# A nanobody meets a patch of prolines, leucines and backbone

How does a binder grip a surface that mixes nonpolar side chains with exposed backbone and a charged lysine? It has to cover the greasy parts while giving the polar groups partners to replace their water. Here the target is a DUF1971 domain-containing protein from Endozoicomonas, and the binder is a nanobody.

Target sequence: MNSLPDHVMAYKKTPVFTQGSMPPGLLKTHKTKQGVWGVLSVLEGSVVFCPEQEDAKKIKLSAGDQWVIQPDQEHHLELDGLVSCYVEFYK

Starting nanobody: QVQLQESGGGLVQAGGSLRLSCAASGNVRSIDATGWYRQAPGKEREFVAGISRRSSFYADSVKGRFTISRDNAKNTVYLQMNSLKPEDTAVYYCAADLPGEVPAYWGQGTQVTVSS

Predicted structure:
């Protein structure tokens, strides 16, 4: 559930984003391309991962945390102060 | 490619209002979301407000005071800033992203100064 399948391989990594450089598209509802997994890694501070599924709980991620973003999972990020983070994509 | 130009900054008294504009040119058809950010002296840049085709969203510090809107005919996004405080003094930047493209495109910024 919160882990990558064994068969996917990394192919793309975003730049490190901060609260001041987070693209506005990540702060609105979005999802990865079909069949694409993401791993959100928080290097400093914190950010909130917000799944759009009914009754889904928001997940606060702090420095050292990682979170697996499933294919086709609609979500957005919420900023709650300072953060440094990036996403690596797998397929 | 997208180019962004902010305008409408200036000096305003506390409690006053100002409207910023972010005019987009270039490949504007595909812009996914546009946001406003600000950087006060000696501080890191922070998110202020964003707008997509379906929604608008705001930082907590500006909710109820600032309103983001868009005029698609002019390819321009506006930030209406009401009830301004000295703490709102900053250079304001707009940024826009296209689907599947990172990082976002950034404007050069416009100075807003709120005097007491």
């Amino acid at each position: 559930m919160n882990s990558l399948p064994d068969h996917v391989m990394a192919y793309k990594k975003t730049p490190v984003f901060t609260q001041g450089s987070m693209p506005p598209g990540l702060l609105k509802t979005h999802k990865t391309k079909q069949g694409v997994w993401g791993v959100l890694s928080v290097l400093e501070g914190s950010v909130v991962f917000c799944p759009e599924q009914e009754d889904a709980k928001k997940i606060k991620l702090s420095a050292g945390d990682q979170w697996v973003i499933q294919p086709d999972q609609e979500h957005h990020l919420e900023l709650d102060g300072l953060v440094s983070c990036y996403v690596e994509f797998y397929k | 490619q997208v180019q962004l130009q902010e305008s409408g900054g200036g000096l305003v008294q506390a409690g006053g209002s100002l409207r910023l504009s972010c005019a987009a040119s270039g490949n504007v058809r595909s812009i996914d979301a546009t946001g406003w950010y600000r950087q006060a002296p000696g501080k890191e840049r922070e998110f202020v407000a964003g707008i997509s085709r379906r929604s608008s969203f705001y930082a907590d510090s500006v909710k109820g005071r600032f309103t983001i809107s868009r005029d698609n005919a002019k390819n321009t996004v506006y930030l209406q800033m009401n009830s301004l405080k000295p703490e709102d003094t900053a250079v304001y930047y707009c940024a826009a992203d296209l689907p599947g493209e990172v990082p976002a495109y950034w404007g050069q910024g416009t100075q807003v100064t709120v005097s007491s």

Every structure and outcome here is computed, not measured. Numbering runs sequentially along each chain rather than by an antibody scheme. Each variant is compared with the working design, the best so far, whose substitutions carry forward.

## The binder's loops around target P24 and K28

Is this binder improved by A33L+D97V?

Result: It appears not; predicted binding worsens sharply. Binder A33 in CDR1 rests against target P24 and K28, while D97 in CDR3 touches P24 and hydrogen-bonds to the G25 backbone. The variant cannot be placed reliably. Leucine may crowd the site, and valine's side chain cannot hydrogen-bond.

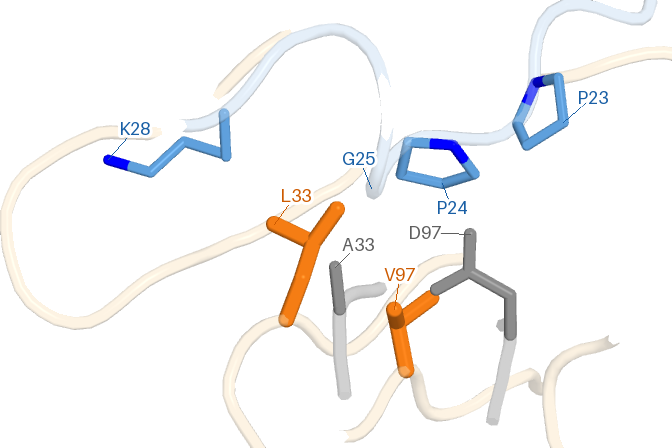
A33L+D97V near target P23, P24, G25 and K28, with old side chains gray, new ones orange and target residues blue. The close-ups each come from a single predicted structure, whose polar contacts are dashed; the text counts only contacts that most of the models share.

Does D32E+F57Y improve complementarity with the target?

Result: No, modelled binding is far worse. Binder D32 forms a salt bridge with target K28, and F57 in CDR2 lies against L27 and K28. Both substitutions are conservative, yet no dependable complex emerges, so a longer acid or an added hydroxyl may not fit.

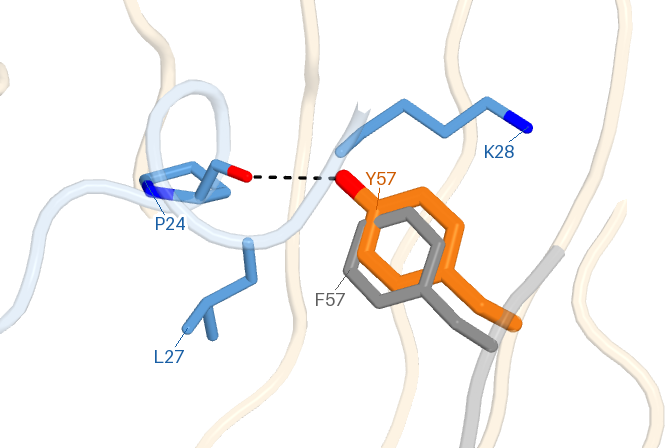
F57Y beside target P24, L27 and K28.

How does predicted affinity change with D32N+G35I?

Result: It falls steeply, and the binding mode is uncertain. Asparagine removes the charge that pairs with target K28. Isoleucine adds bulk in CDR1 where glycine just grazes target P24. Either could be responsible.

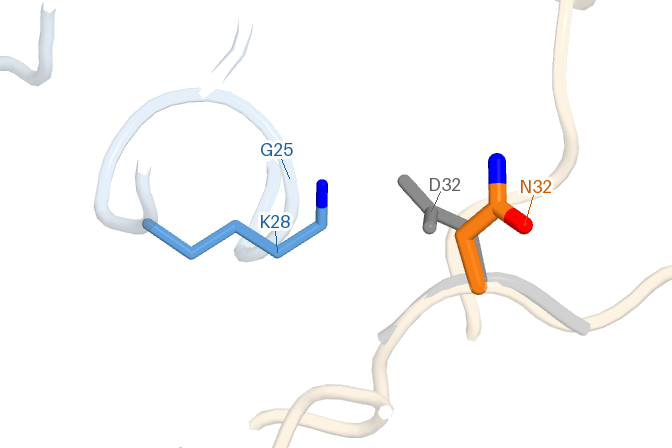
D32N, overlaid on the earlier pose, with target G25 and K28.

Does A33V+G35L hurt binding?

Result: Yes, badly, in the prediction, which settles on no trustworthy arrangement. Both substitutions enlarge small residues next to target P24, suggesting little spare room there.

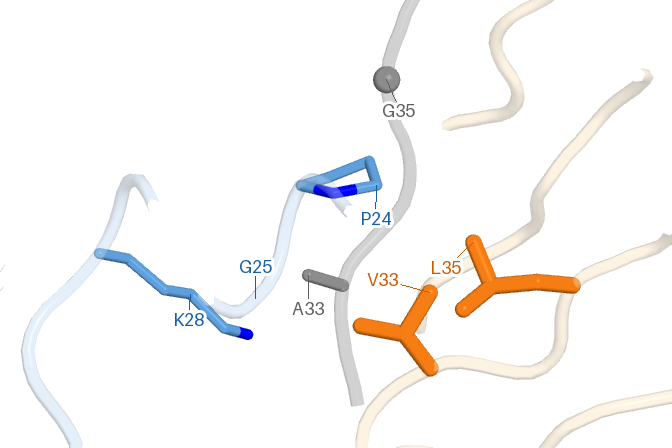
A33V+G35L near target P24, G25 and K28.

## Binder position 97 and the target backbone

Does S56T+D97N represent an improvement?

Result: No, a large predicted regression. Binder S56 in CDR2 has no lasting target contact, and asparagine could in principle keep the hydrogen bond to target G25. The variant has no reliable placement, and the old contacts do not explain why.

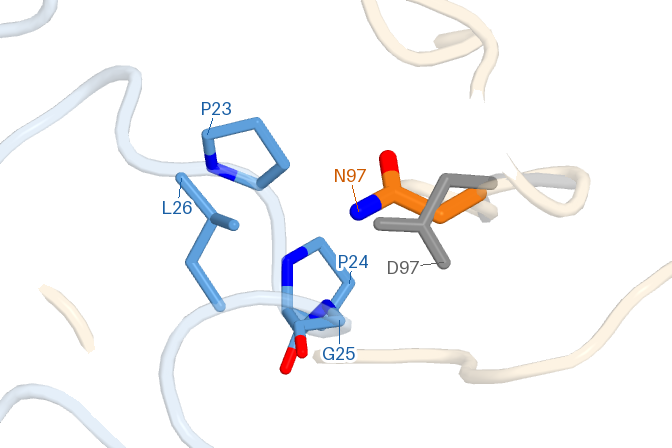
D97N, overlaid on the earlier pose, with target P23 through L26.

How does D32L+D97N affect the favourability of binding?

Result: Computed favourability drops a long way, again without a credible complex. Leucine cannot form the salt bridge to target K28, a plausible cost, though position 97 changes too.

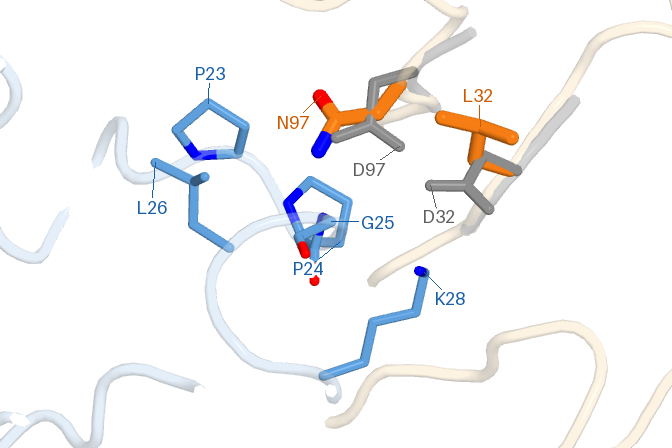
D32L+D97N, overlaid on the earlier pose, with target P23 through L26 and K28.

Is the binder improved by R53P+D97N?

Result: It appears so, by a wide predicted margin, and this becomes the working design. Binder N97 keeps the contact with target P24 and the bond to the G25 backbone, and also reaches P23. A neutral amide may be easier to bury beside prolines than an acid. But D97N also appears in two losing variants, so it cannot take sole credit. Position 53 makes no steady contact before or after; proline might help by stiffening CDR2.

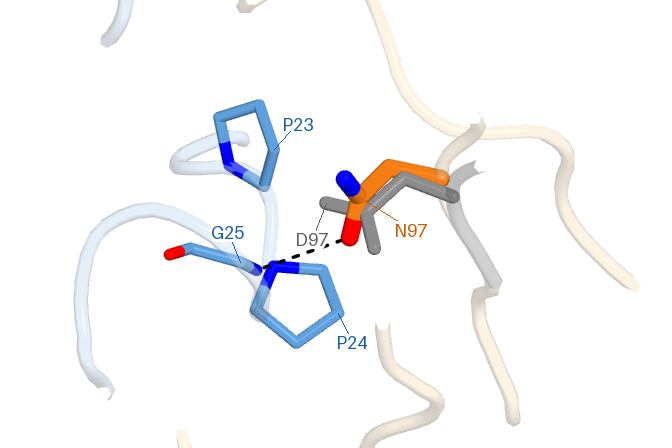
D97N beside target P23, P24 and G25.

## CDR3 and the surface around target F17

Does V102F+A104V improve complementarity?

Result: Yes, predicted binding improves, and both are kept. Binder V102 only brushes target F17 and P23, whereas phenylalanine spreads across K12, T14, P15, F17 and F89. A broad ring plausibly suits these aromatic and aliphatic surfaces. Binder V104 retains alanine's contact with target P23, while framework W106 leaves target S21.

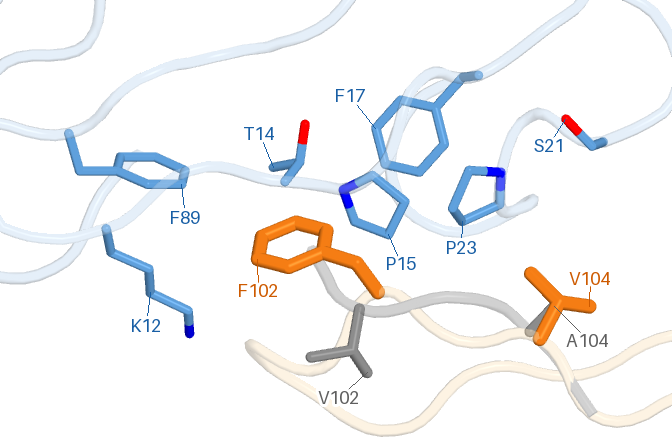
V102F+A104V among target K12, T14, P15, F17, S21, P23 and F89.

What happens to predicted affinity with F57V+F102D?

Result: It drops sharply. Binder V57 loses target K28 and scarcely reaches L27, D102 holds no steady contact, and N97 slips off target P23. Removing both rings probably leaves too much nonpolar surface uncovered.

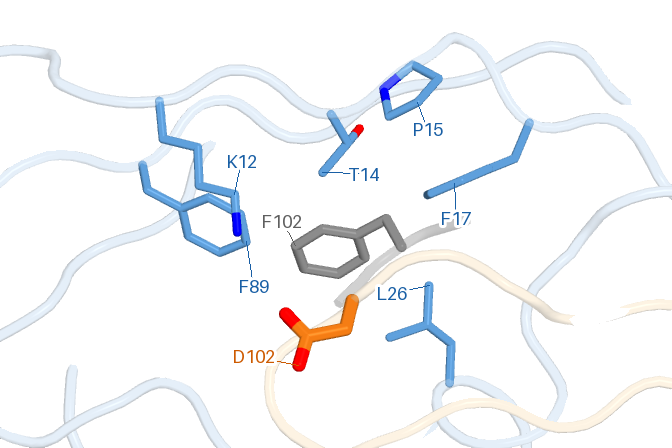
F102D with target K12, T14, P15, F17, L26 and F89.

Does S30L+P53R+F102P hurt binding?

Result: Yes, modelled binding suffers greatly, and the binder shifts position. P102 only skims target P15 and F17, giving up the ring's broad coverage. Binder positions 30 and 53 stay clear of the target, though restoring arginine could matter indirectly.

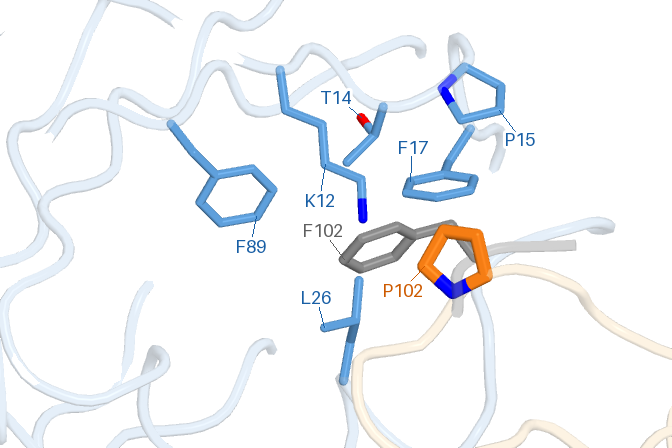
F102P with target K12, T14, P15, F17, L26 and F89.

## Along the target stretch from S21 to K28

Is T34K+G35L+V104M an improvement?

Result: No, the prediction is much worse and yields no convincing complex. Binder T34 and G35 lightly touch target P24, and V104 sits against P23. All the replacements are longer, so crowding is a reasonable guess.

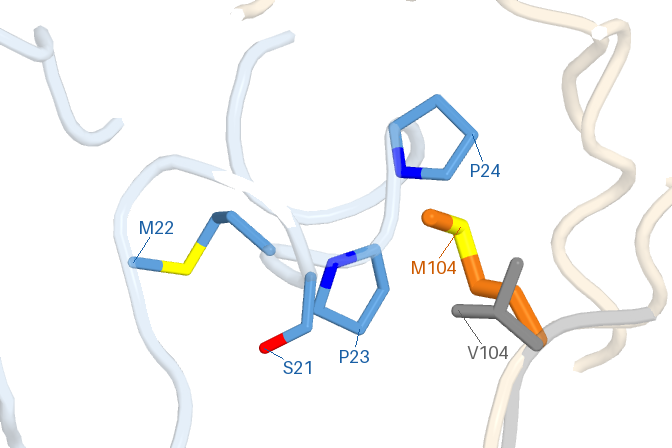
V104M, overlaid on the earlier pose, with target S21 through P24.

How is binding favourability affected by F57D+N97D?

Result: It goes far down in the model. Binder D57 still touches target K28 but abandons L27. K28 gains hydrogen bonds to binder S55 and the S56 backbone, yet loses its salt bridge with D32. Binder D97 keeps the bond to target G25 but loses P23, and F102 trades target K12 for P23. The new hydrogen bonds apparently do not repay the losses.

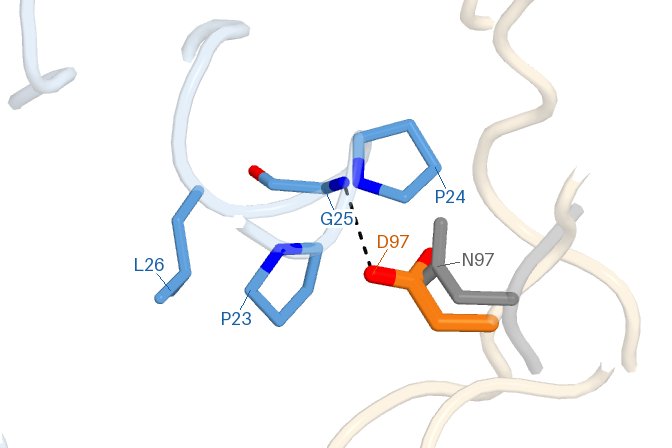
N97D beside target P23 through L26.

Is the binder improved by S52L+N97I?

Result: It appears not; predicted binding is far poorer, with no well-defined placement. Binder S52 in CDR2 nestles against target K28, where leucine may be too large. Isoleucine lacks an amide for the target G25 backbone.

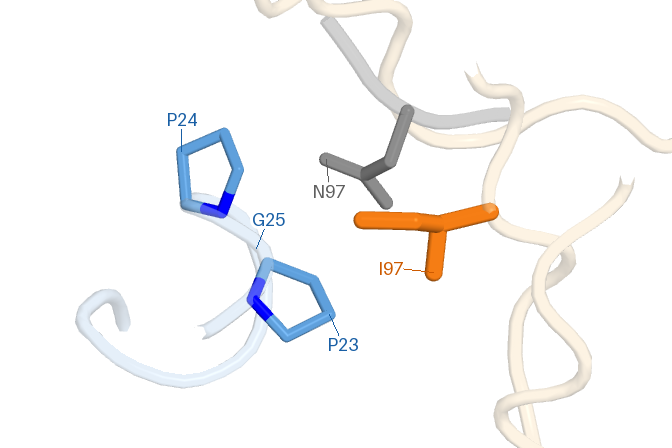
N97I beside target P23, P24 and G25.

Does P99I+P103E+V104N improve complementarity?

Result: Yes, modelled binding improves, and all three join the working design. Binder N104 stays against target P23 and adds a hydrogen bond to the S21 backbone. E103 gains contact with target P15, probably through its methylene groups. Position 99 remains without a steady contact, and N97 loses target P24. The new contacts may explain the gain, but removing two prolines could also reshape CDR3.

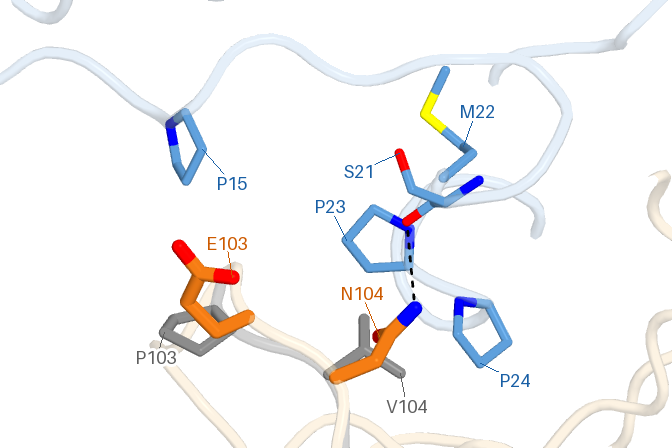
P103E+V104N with target P15 and S21 through P24.

How does predicted affinity respond to N97G+G100A?

Result: It falls heavily. Binder G97 merely grazes target P24, forfeiting P23 and the G25 hydrogen bond. A100 loses glycine's faint touch on target K12, and F102 loses target L26, which it reaches in the working design. The missing amide is a likely contributor.

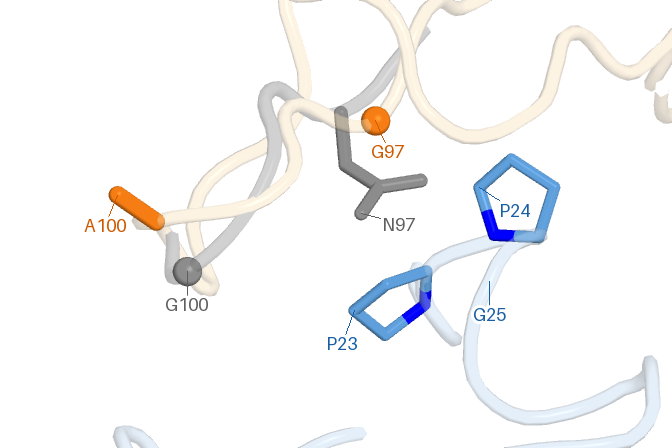
N97G+G100A near target P23, P24 and G25.

## The binder's aromatic positions

Does D32S+F57H hurt binding?

Result: Yes, severely, by prediction. Binder S32 gives up the salt bridge to target K28 and only brushes G25. H57 keeps target L27 and K28 and adds a hydrogen bond to the L27 backbone, but loses phenylalanine's contact with P24. That extra bond seems insufficient compensation.

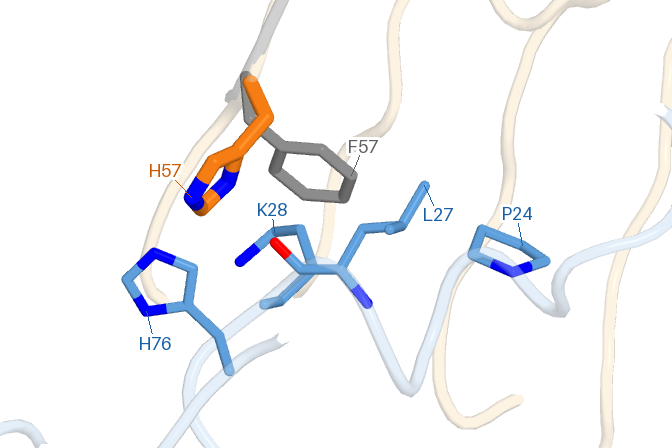
F57H with target P24, L27, K28 and H76.

Does F102V+E103P represent an improvement?

Result: No, a predicted regression, though milder than the other losses. Binder V102 holds target T14 and F17 but not K12, L26 or F89, and P103 hardly reaches target P15. Reduced coverage is the likely cost.

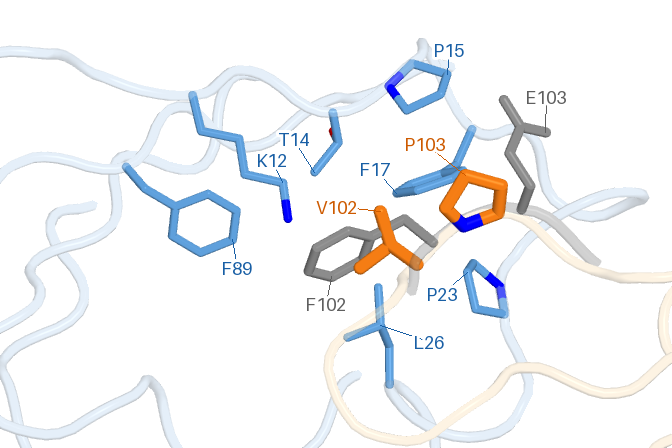
F102V+E103P among target K12, T14, P15, F17, P23, L26 and F89.

How does N97G+F102L affect the favourability of binding?

Result: It is computed to go down sharply. Binder G97 again loses target P23 and the G25 bond. L102 keeps target T14 and F89 but misses K12, F17 and L26, suggesting that leucine cannot span what the ring does.

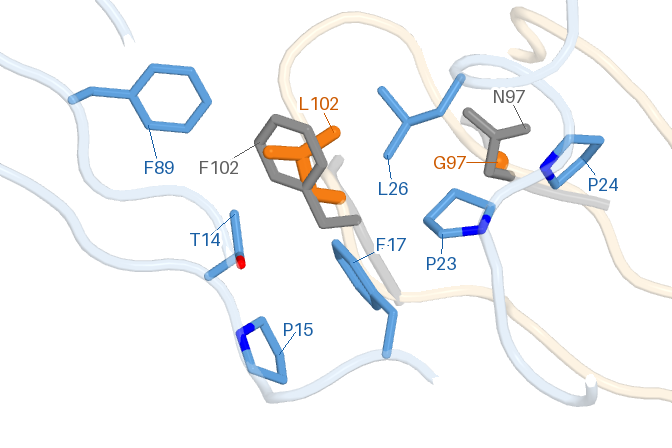
N97G+F102L among target T14, P15, F17, P23, P24, L26 and F89.

## What this target wants from a binder

The best design carries R53P+D97N+P99I+V102F+P103E+A104N. Its interface is modelled with confidence, and it is predicted to bind far better than the start.

Final sequence: QVQLQESGGGLVQAGGSLRLSCAASGNVRSIDATGWYRQAPGKEREFVAGISPRSSFYADSVKGRFTISRDNAKNTVYLQMNSLKPEDTAVYYCAANLIGEFENYWGQGTQVTVSS

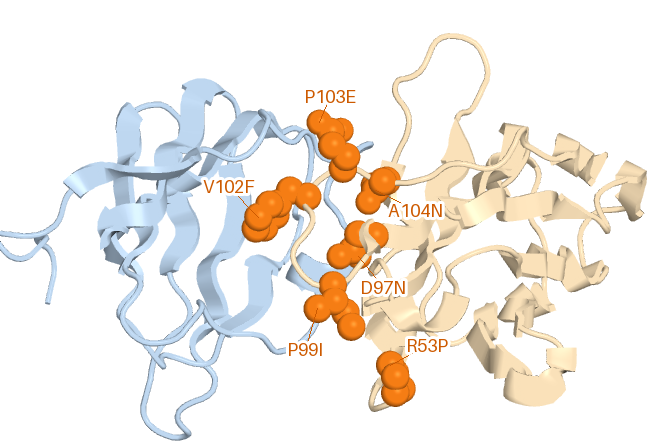
The final complex, with the target pale blue, the binder pale orange and side chains that differ from the start as orange spheres.

Because substitutions always come in groups, each positional preference is an inference. The predictions favor phenylalanine at binder 102, covering the target patch around F17 and F89, and at 57, against target P24, L27 and K28. They favor aspartate at binder 32 to pair with that lysine, and asparagines at 97 and 104 to touch target P23 while bonding to the G25 and S21 backbone. Binder P53, I99 and E103 accompany gains, but only E103 makes steady contact.

The binder's framework contributes too, though it is never varied. Y37 and R45 bond to the backbone of target M22 and G20, E44 bonds to Q19, and F47 covers L27 and L79.

The predictions argue against adding bulk at binder 33, 35 or 52, replacing D32 or either loop phenylalanine, and stripping the polar side chain from 97.